Shaping a nanobody against ribonuclease P protein component 2

The nanobody in this example covers a largely helical surface of ribonuclease P protein component 2 from a Candidatus Bathyarchaeota archaeon. Leucine, alanine and phenylalanine side chains form a hydrophobic patch there, bordered by charged residues, a loop and a strand. All structures and outcomes described here are computed predictions rather than measurements, and real binding may differ.

Target sequence: MVKLFRQRYLMFKVVCGKTLSKTEVWKAIVESFRMLLGVLGLSQANLTLIEYDEKKQVGVLRCSHKFLDAVRASLTFINQINNEKANVYSLRVSGTLKTLHEFKAKIAEKL

Starting nanobody sequence: QVQLQESGGGSVQAGGSLTLSCAASGYTRGIIFYGWFRQAPGKENEGVAAILLKYGIITYADSVKGRFTISRDNAKDTVYLRMNSLKPEDTAIYYCASVKLPGRGGNPKVYWGQGTQVTVSS

Structure prediction before any mutation:
Amino acid sequence: MVKLFRQRYLMFKVVCGKTLSKTEVWKAIVESFRMLLGVLGLSQANLTLIEYDEKKQVGVLRCSHKFLDAVRASLTFINQINNEKANVYSLRVSGTLKTLHEFKAKIAEKL
Amino acid sequence: QVQLQESGGGSVQAGGSLTLSCAASGYTRGIIFYGWFRQAPGKENEGVAAILLKYGIITYADSVKGRFTISRDNAKDTVYLRMNSLKPEDTAIYYCASVKLPGRGGNPKVYWGQGTQVTVSS
Repeated sequence: MVKLFRQRYLMFKVVCGKTLSKTEVWKAIVESFRMLLGVLGLSQANLTLIEYDEKKQVGVLRCSHKFLDAVRASLTFINQINNEKANVYSLRVSGTLKTLHEFKAKIAEKL
Repeated sequence: QVQLQESGGGSVQAGGSLTLSCAASGYTRGIIFYGWFRQAPGKENEGVAAILLKYGIITYADSVKGRFTISRDNAKDTVYLRMNSLKPEDTAIYYCASVKLPGRGGNPKVYWGQGTQVTVSS
């Protein structure tokens, strides 16, 4: 069992005309994932929202490496959140949070 | 650009079978996902079956498990939905969708086909 589980971290940006809460963003991501992969896929993916910066509208997801592309697809299907036009873009993928935090710091002025 | 073309829809009696095809053309490099979706009159769009290409992970909606099979011919960039034991509640327009990751400097995109009608009579 040991070698079948690996984690990936995905940093994402939410683009929307208004500031969205952590809860609103998480709900939209889960709903999109469930639409594509179902409840079983959601359970198997171990999808978790690790952090969300409401000022910059940037967050980090964690999932099983086998479902990384499912997460990417799910973000791409999002075109609204709470009846507001919204898009969610993947910025960077890493096996560690440290790498994503360094990346976020490097691009801070662009966010 | 990716174009998706569904085919194989039609009318069939309850208990019958149909196989849908989704042919992808254009710049198909970087596609990571194919899914079948359906929309019945007055209902929301619903995921039916999906395949994640990298690890070959396949999922089904509970309502179609054991009756429908998604498969892919990698050489032809074609995805299939084999539908057995069809029921009147399977009546819908069926859509193929794909997700493509960009090579450089672009955003991932969703591509949809035009849909193909499936009608199941009791």

Numbering is sequential along each chain and follows no antibody scheme. At the start, binder F33 in CDR1 and F37 in the framework rest on target L36 and F77. CDR2 covers target L37, H65 to F67 and A70, while CDR3 lies across R72, A73, T76 and F77. Each mutant is made from the running best, initially this design, and compared with it.

L52W/P108L/K109F is strongly disfavored by the calculation. In CDR2, W52 spreads from target A70 onto L36, L37 and A73, and binder F33 loses A73. In CDR3, L108 trades target T76 for R72 and A73, and F109 finds no lasting partner. The tryptophan may be crowding F33.

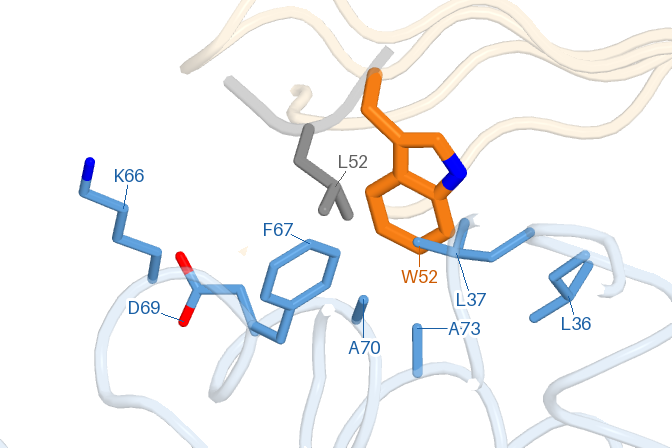
L52W is shown with the old side chain gray, the new one orange and target residues, including L36, L37, A70 and A73, blue. In every panel, a dashed line is a polar contact in that particular model; some don't hold up in repeat predictions, and the text doesn't count them.

L52F/Y55W leaves predicted affinity about the same. F52 keeps target A70 and adds L37 and D69, while W55 lies against H65 and K66 as the tyrosine did. The added bulk in CDR2 seems tolerated but brings no benefit, so the starting design stays.

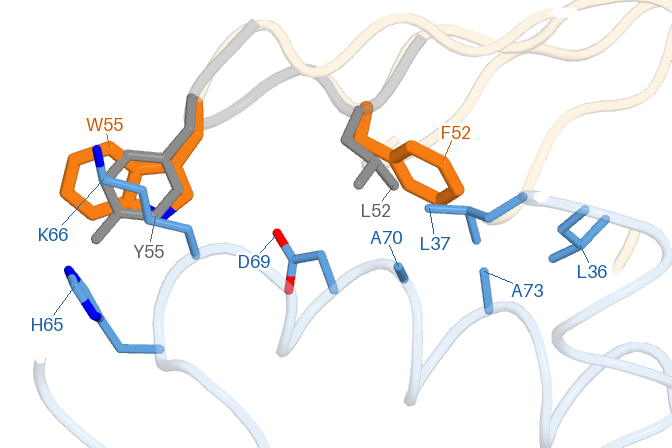
L52F and Y55W are shown near target L37, H65, K66, D69 and A70.

G105Y/P108A is superior by the score and becomes the running best. Position 105 in CDR3 has no stable target contact before or after, and A108 meets target T76 just as the proline did. The contacts do not explain the gain.

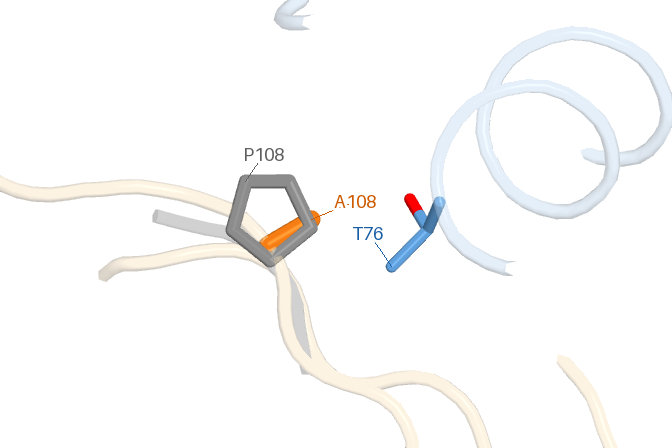
P108A is shown beside target T76.

With I32V/K54E, predicted affinity falls sharply. In the running best, I32 of CDR1 reaches target D69 and R72, but the shorter valine keeps only D69. In CDR2, a lysine that grazed D69 becomes a glutamate, bringing negative charges together. Lost packing and repulsion could both contribute.

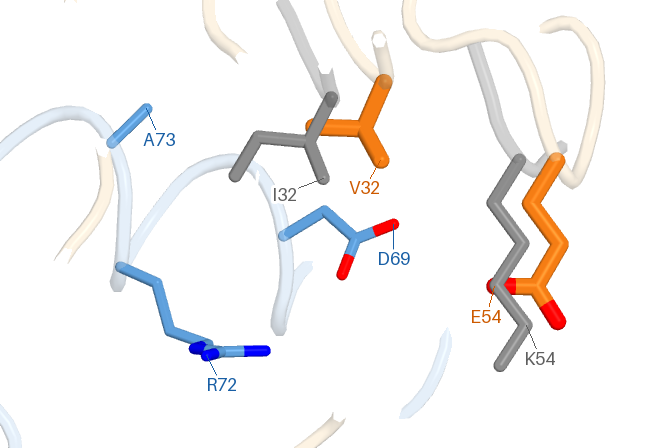
I32V and K54E are shown with target D69, R72 and A73.

G106P/V110L is expected to be a stronger binder and is carried forward. Where glycine had no steady partner, P106 lies against target strand residues S90 and L91, and its ring may also stiffen CDR3. L110 keeps the valine's contacts with target T76 and F77. The gain comes even though binder V99 loses those same partners.

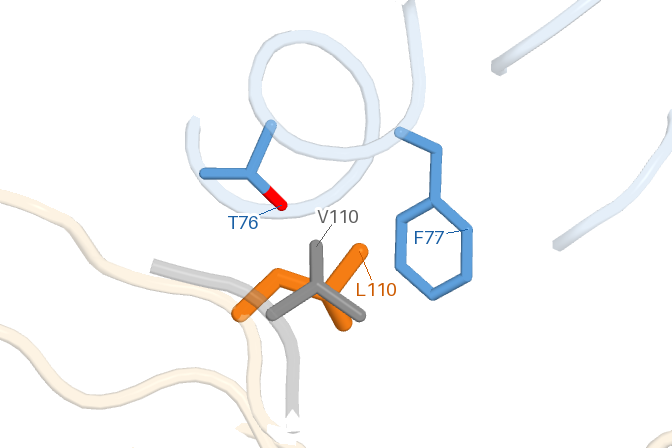
V110L is shown against target T76 and F77.

I57V/T59V/Y105W is far inferior by the score. In CDR2, V57 retains target F67 but loses K66. V59 still meets target L37 but lacks the hydroxyl that hydrogen-bonded to the backbone of L36. W105 gives up the tyrosine's faint contact with the strand.

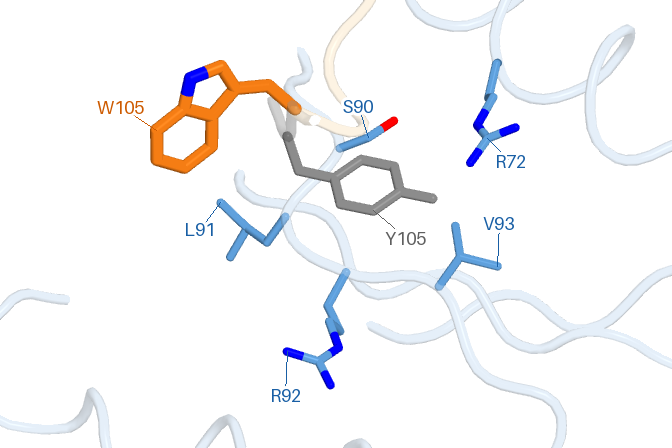
Y105W is shown with target R72 and S90 to V93.

L101W/Y105W makes little difference to the modelled interaction and is not kept. In CDR3, W101 leans on target R72 as leucine did, and W105 settles against L91. Since Y105W is tolerated here, the CDR2 mutations are the likelier cause of the preceding loss.

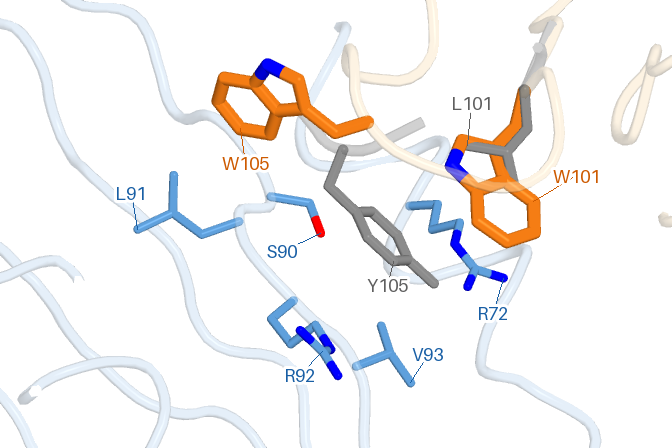
L101W and Y105W are shown near target R72 and S90 to V93.

I32N/L52I is expected to be a much weaker binder. Polar N32 loses target R72 and only brushes D69, while I52 keeps A70 but lets go of D69. Both mutations thin the packing around that aspartate, which may account for the drop.

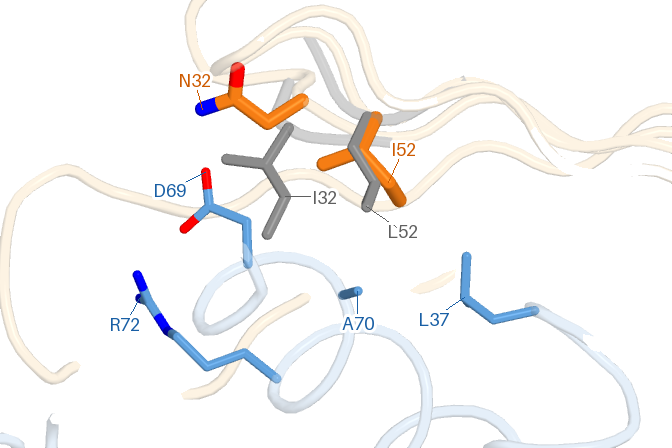
I32N and L52I are shown with target L37, D69, A70 and R72.

T59I/L110R is disfavored by the calculation. Like valine, isoleucine at 59 preserves contact with target L37 but cannot hydrogen-bond to L36. R110 keeps target F77 and loses T76, placing a charge where a hydrocarbon side chain probably fits better.

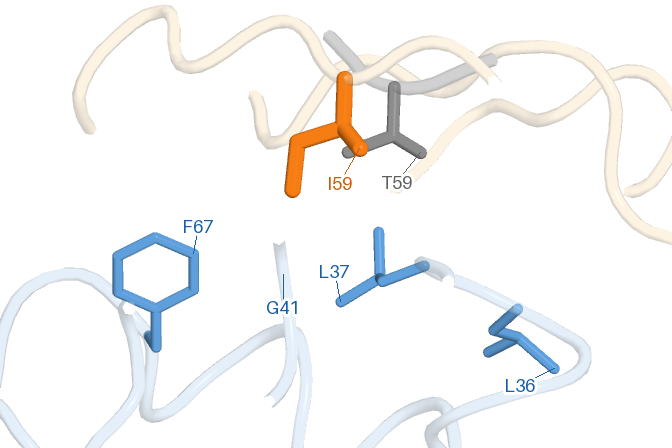
T59I is shown near target L36, L37 and F67.

With F33Y/I57T, the modelled interaction gets much weaker. F33 spanned target L36, A73 and F77, whereas Y33 holds only L36, perhaps because this nonpolar site accommodates a hydroxyl poorly. T57 stays on target F67 but, like valine, falls short of K66.

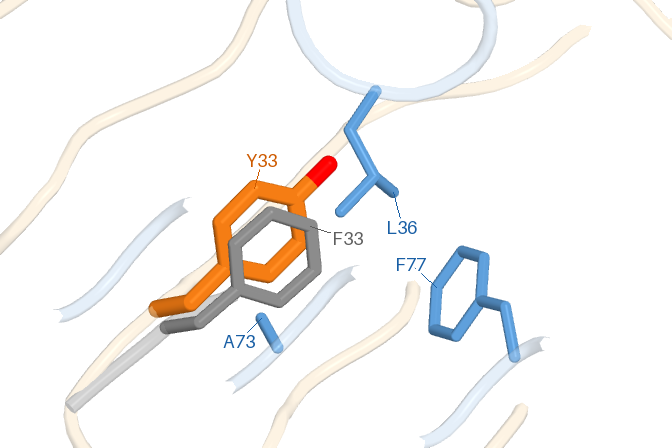
F33Y is shown with target L36, A73 and F77.

With Y55F/L101D/P102I, predicted affinity rises, giving a new running best. D101 replaces leucine's nonpolar contact with target R72 by a salt bridge. Binder P106 gains contacts with target R72 and R92, including a hydrogen bond from its backbone to R72. F55 retains target H65 and K66, and position 102 remains without a steady partner. Charge pairing is a plausible cause, although the mutations are not tested separately.

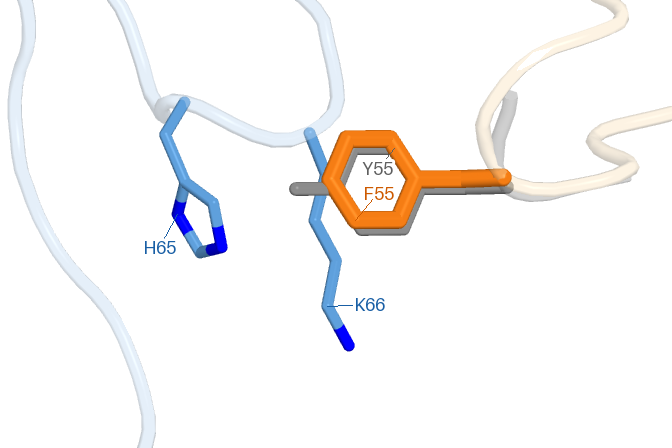
Y55F is shown beside target H65 and K66.

F55L/I57V/L110P is heavily disfavored by the calculation. L55 and P110 keep their predecessors' partners, but V57 only skims target K66 and F67, and binder Y105 loses the contacts it now has with R72 and V93. The shorter side chain at 57 and proline's backbone constraint at 110 are both possible causes.

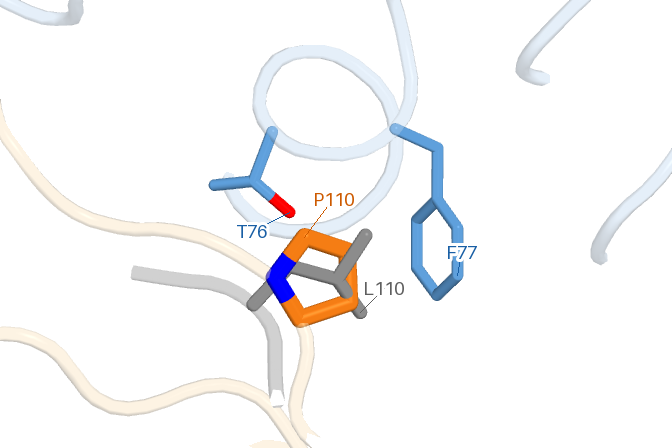
L110P is shown with target T76 and F77.

With L52W/V99I, predicted affinity falls steeply. W52 again extends over target L36, L37 and A73, and I99 in CDR3 adds F77 to the valine's contact with A73. Meanwhile, binder F33 loses A73 and F77. The larger side chains appear to win their contacts by displacing a well-placed neighbor.

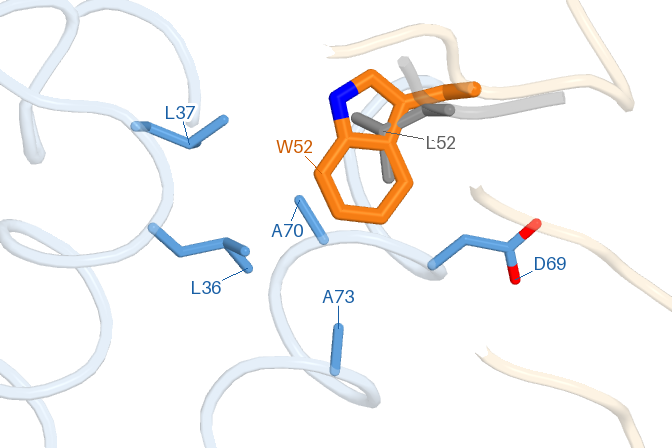
L52W is shown among target L36, L37, D69, A70 and A73.

V99F/D101Q is greatly inferior by the score. F99 spreads from target A73 to R72 and T76, and binder F33 again loses A73 and F77. Neutral Q101 offers target R72 a hydrogen bond in place of the salt bridge. Either crowding or the missing charge could be responsible.

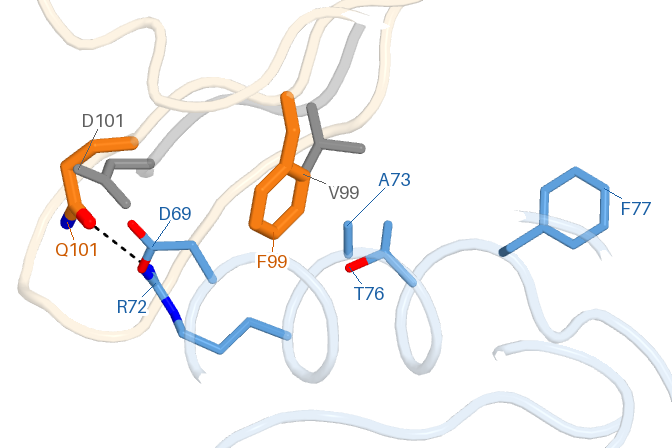
V99F and D101Q are shown near target R72, A73, T76 and F77.

I32N/L110N makes the modelled interaction far weaker. N32 again leaves target R72 and scarcely reaches D69. N110 stays on target F77 and hydrogen-bonds to T76, but binder F33 and F37 both lose F77. The new polar bonds apparently cannot make up for the lost packing.

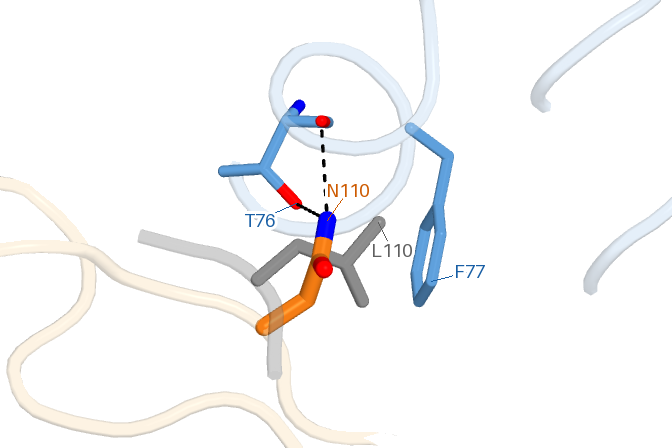
L110N is shown beside target T76 and F77.

D101I/Y105L/L110R is expected to be a weaker binder. I101 touches target R72 without pairing with its charge, L105 loses R72 and V93, and binder P106 also leaves them. R110 retains target F77 and bonds to the backbone of T76, seemingly too little to offset a looser CDR3.

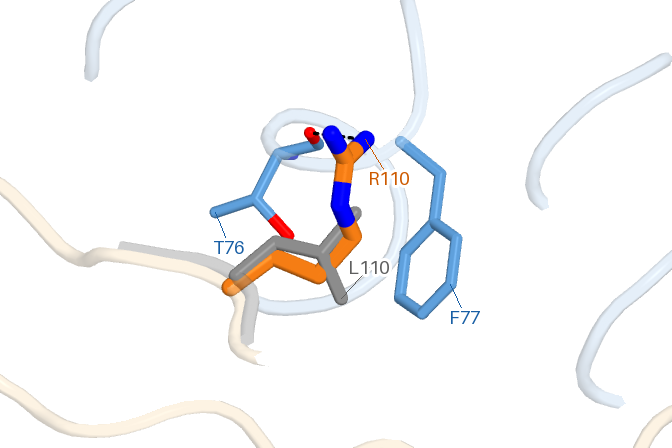
L110R is shown with target T76 and F77.

K54D/F55L/L110R is inferior by the score. D54 puts a negative charge near target D69, as glutamate did, and probably repels it. L55 loses target H65, and binder I57 loses K66. R110 keeps both of leucine's partners and adds a hydrogen bond to the T76 backbone, so the visible losses lie in CDR2.

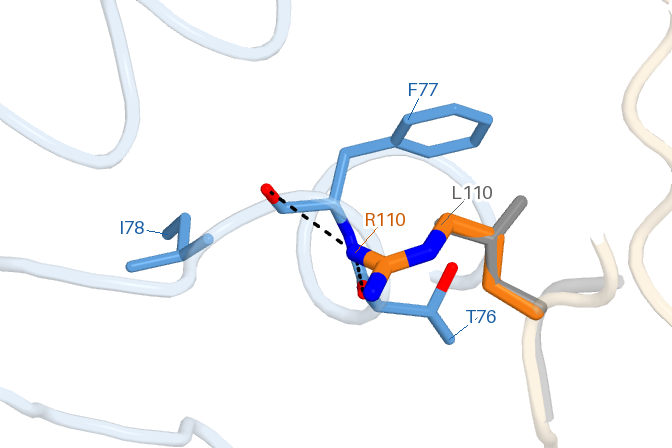
L110R is shown near target T76, F77 and I78.

With K54W/Y105W/N107L, predicted affinity drops greatly. W54 remains marginal at target D69, as does L107 in CDR3 at R72 and S90. W105 keeps target R72 and V93 and adds L68. Nothing in these contacts accounts for the loss.

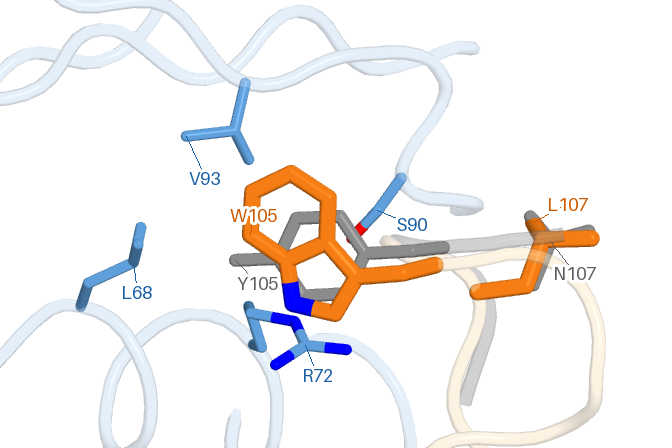
Y105W and N107L are shown with target L68, R72, S90 and V93.

F33G/A108Y is strongly disfavored by the calculation, and the nanobody shifts on its target. Glycine gives up all of F33's contacts, and binder F37 leaves target F77. Y108 reaches target R72, A73, T76 and F77, far more than alanine did, yet this does not appear to replace the ring at 33.

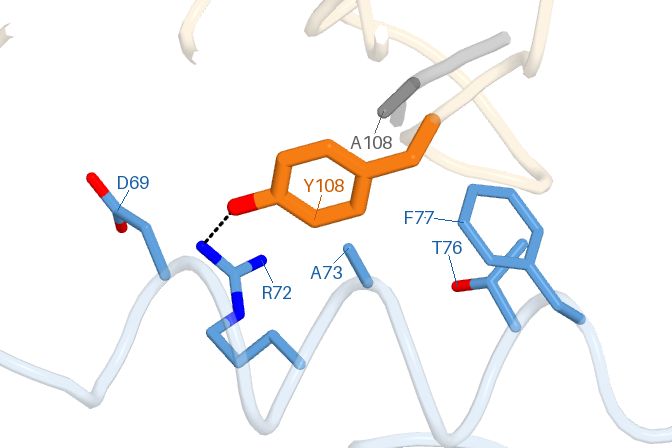
A108Y is shown near target R72, A73, T76 and F77, with the old binder laid onto the new pose.

The best design overall carries Y55F/L101D/P102I/G105Y/G106P/P108A/V110L. It is far superior to the start by the score, and its interface is predicted with confidence.

Final nanobody sequence: QVQLQESGGGSVQAGGSLTLSCAASGYTRGIIFYGWFRQAPGKENEGVAAILLKFGIITYADSVKGRFTISRDNAKDTVYLRMNSLKPEDTAIYYCASVKDIGRYPNAKLYWGQGTQVTVSS

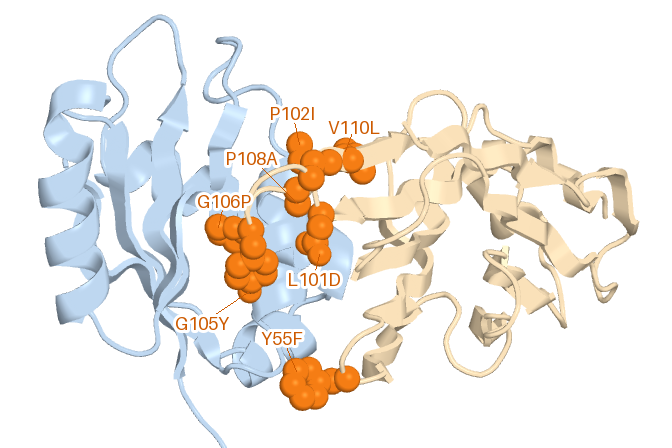
The final complex is shown with the target pale blue, the binder pale orange and the side chains that differ from the start as orange spheres.

Every mutant combines mutations, so preferences at single positions are inferences. The predictions favor a hydrophobic center, with binder F33 across target L36, A73 and F77, supported at F77 by binder F37, L110 and W112. Moderate side chains, leucine at 52 and valine at 99, seem to leave F33 room. Around this center they favor isoleucine at 32 and 57, threonine at 59, and an aromatic ring at 55 against target H65 and K66. In CDR3, they favor aspartate at 101 paired with target R72, with binder Y105 and P106 covering that arginine and the nearby strand.

The predictions argue against removing or hydroxylating the ring at binder position 33, crowding it with tryptophan at 52 or larger residues at 99, and shortening 32 or 57. They also disfavor an acid at 54 near target D69, and arginine, asparagine or proline at 110. On this surface, added contacts appear worthwhile only when the central packing of F33 survives.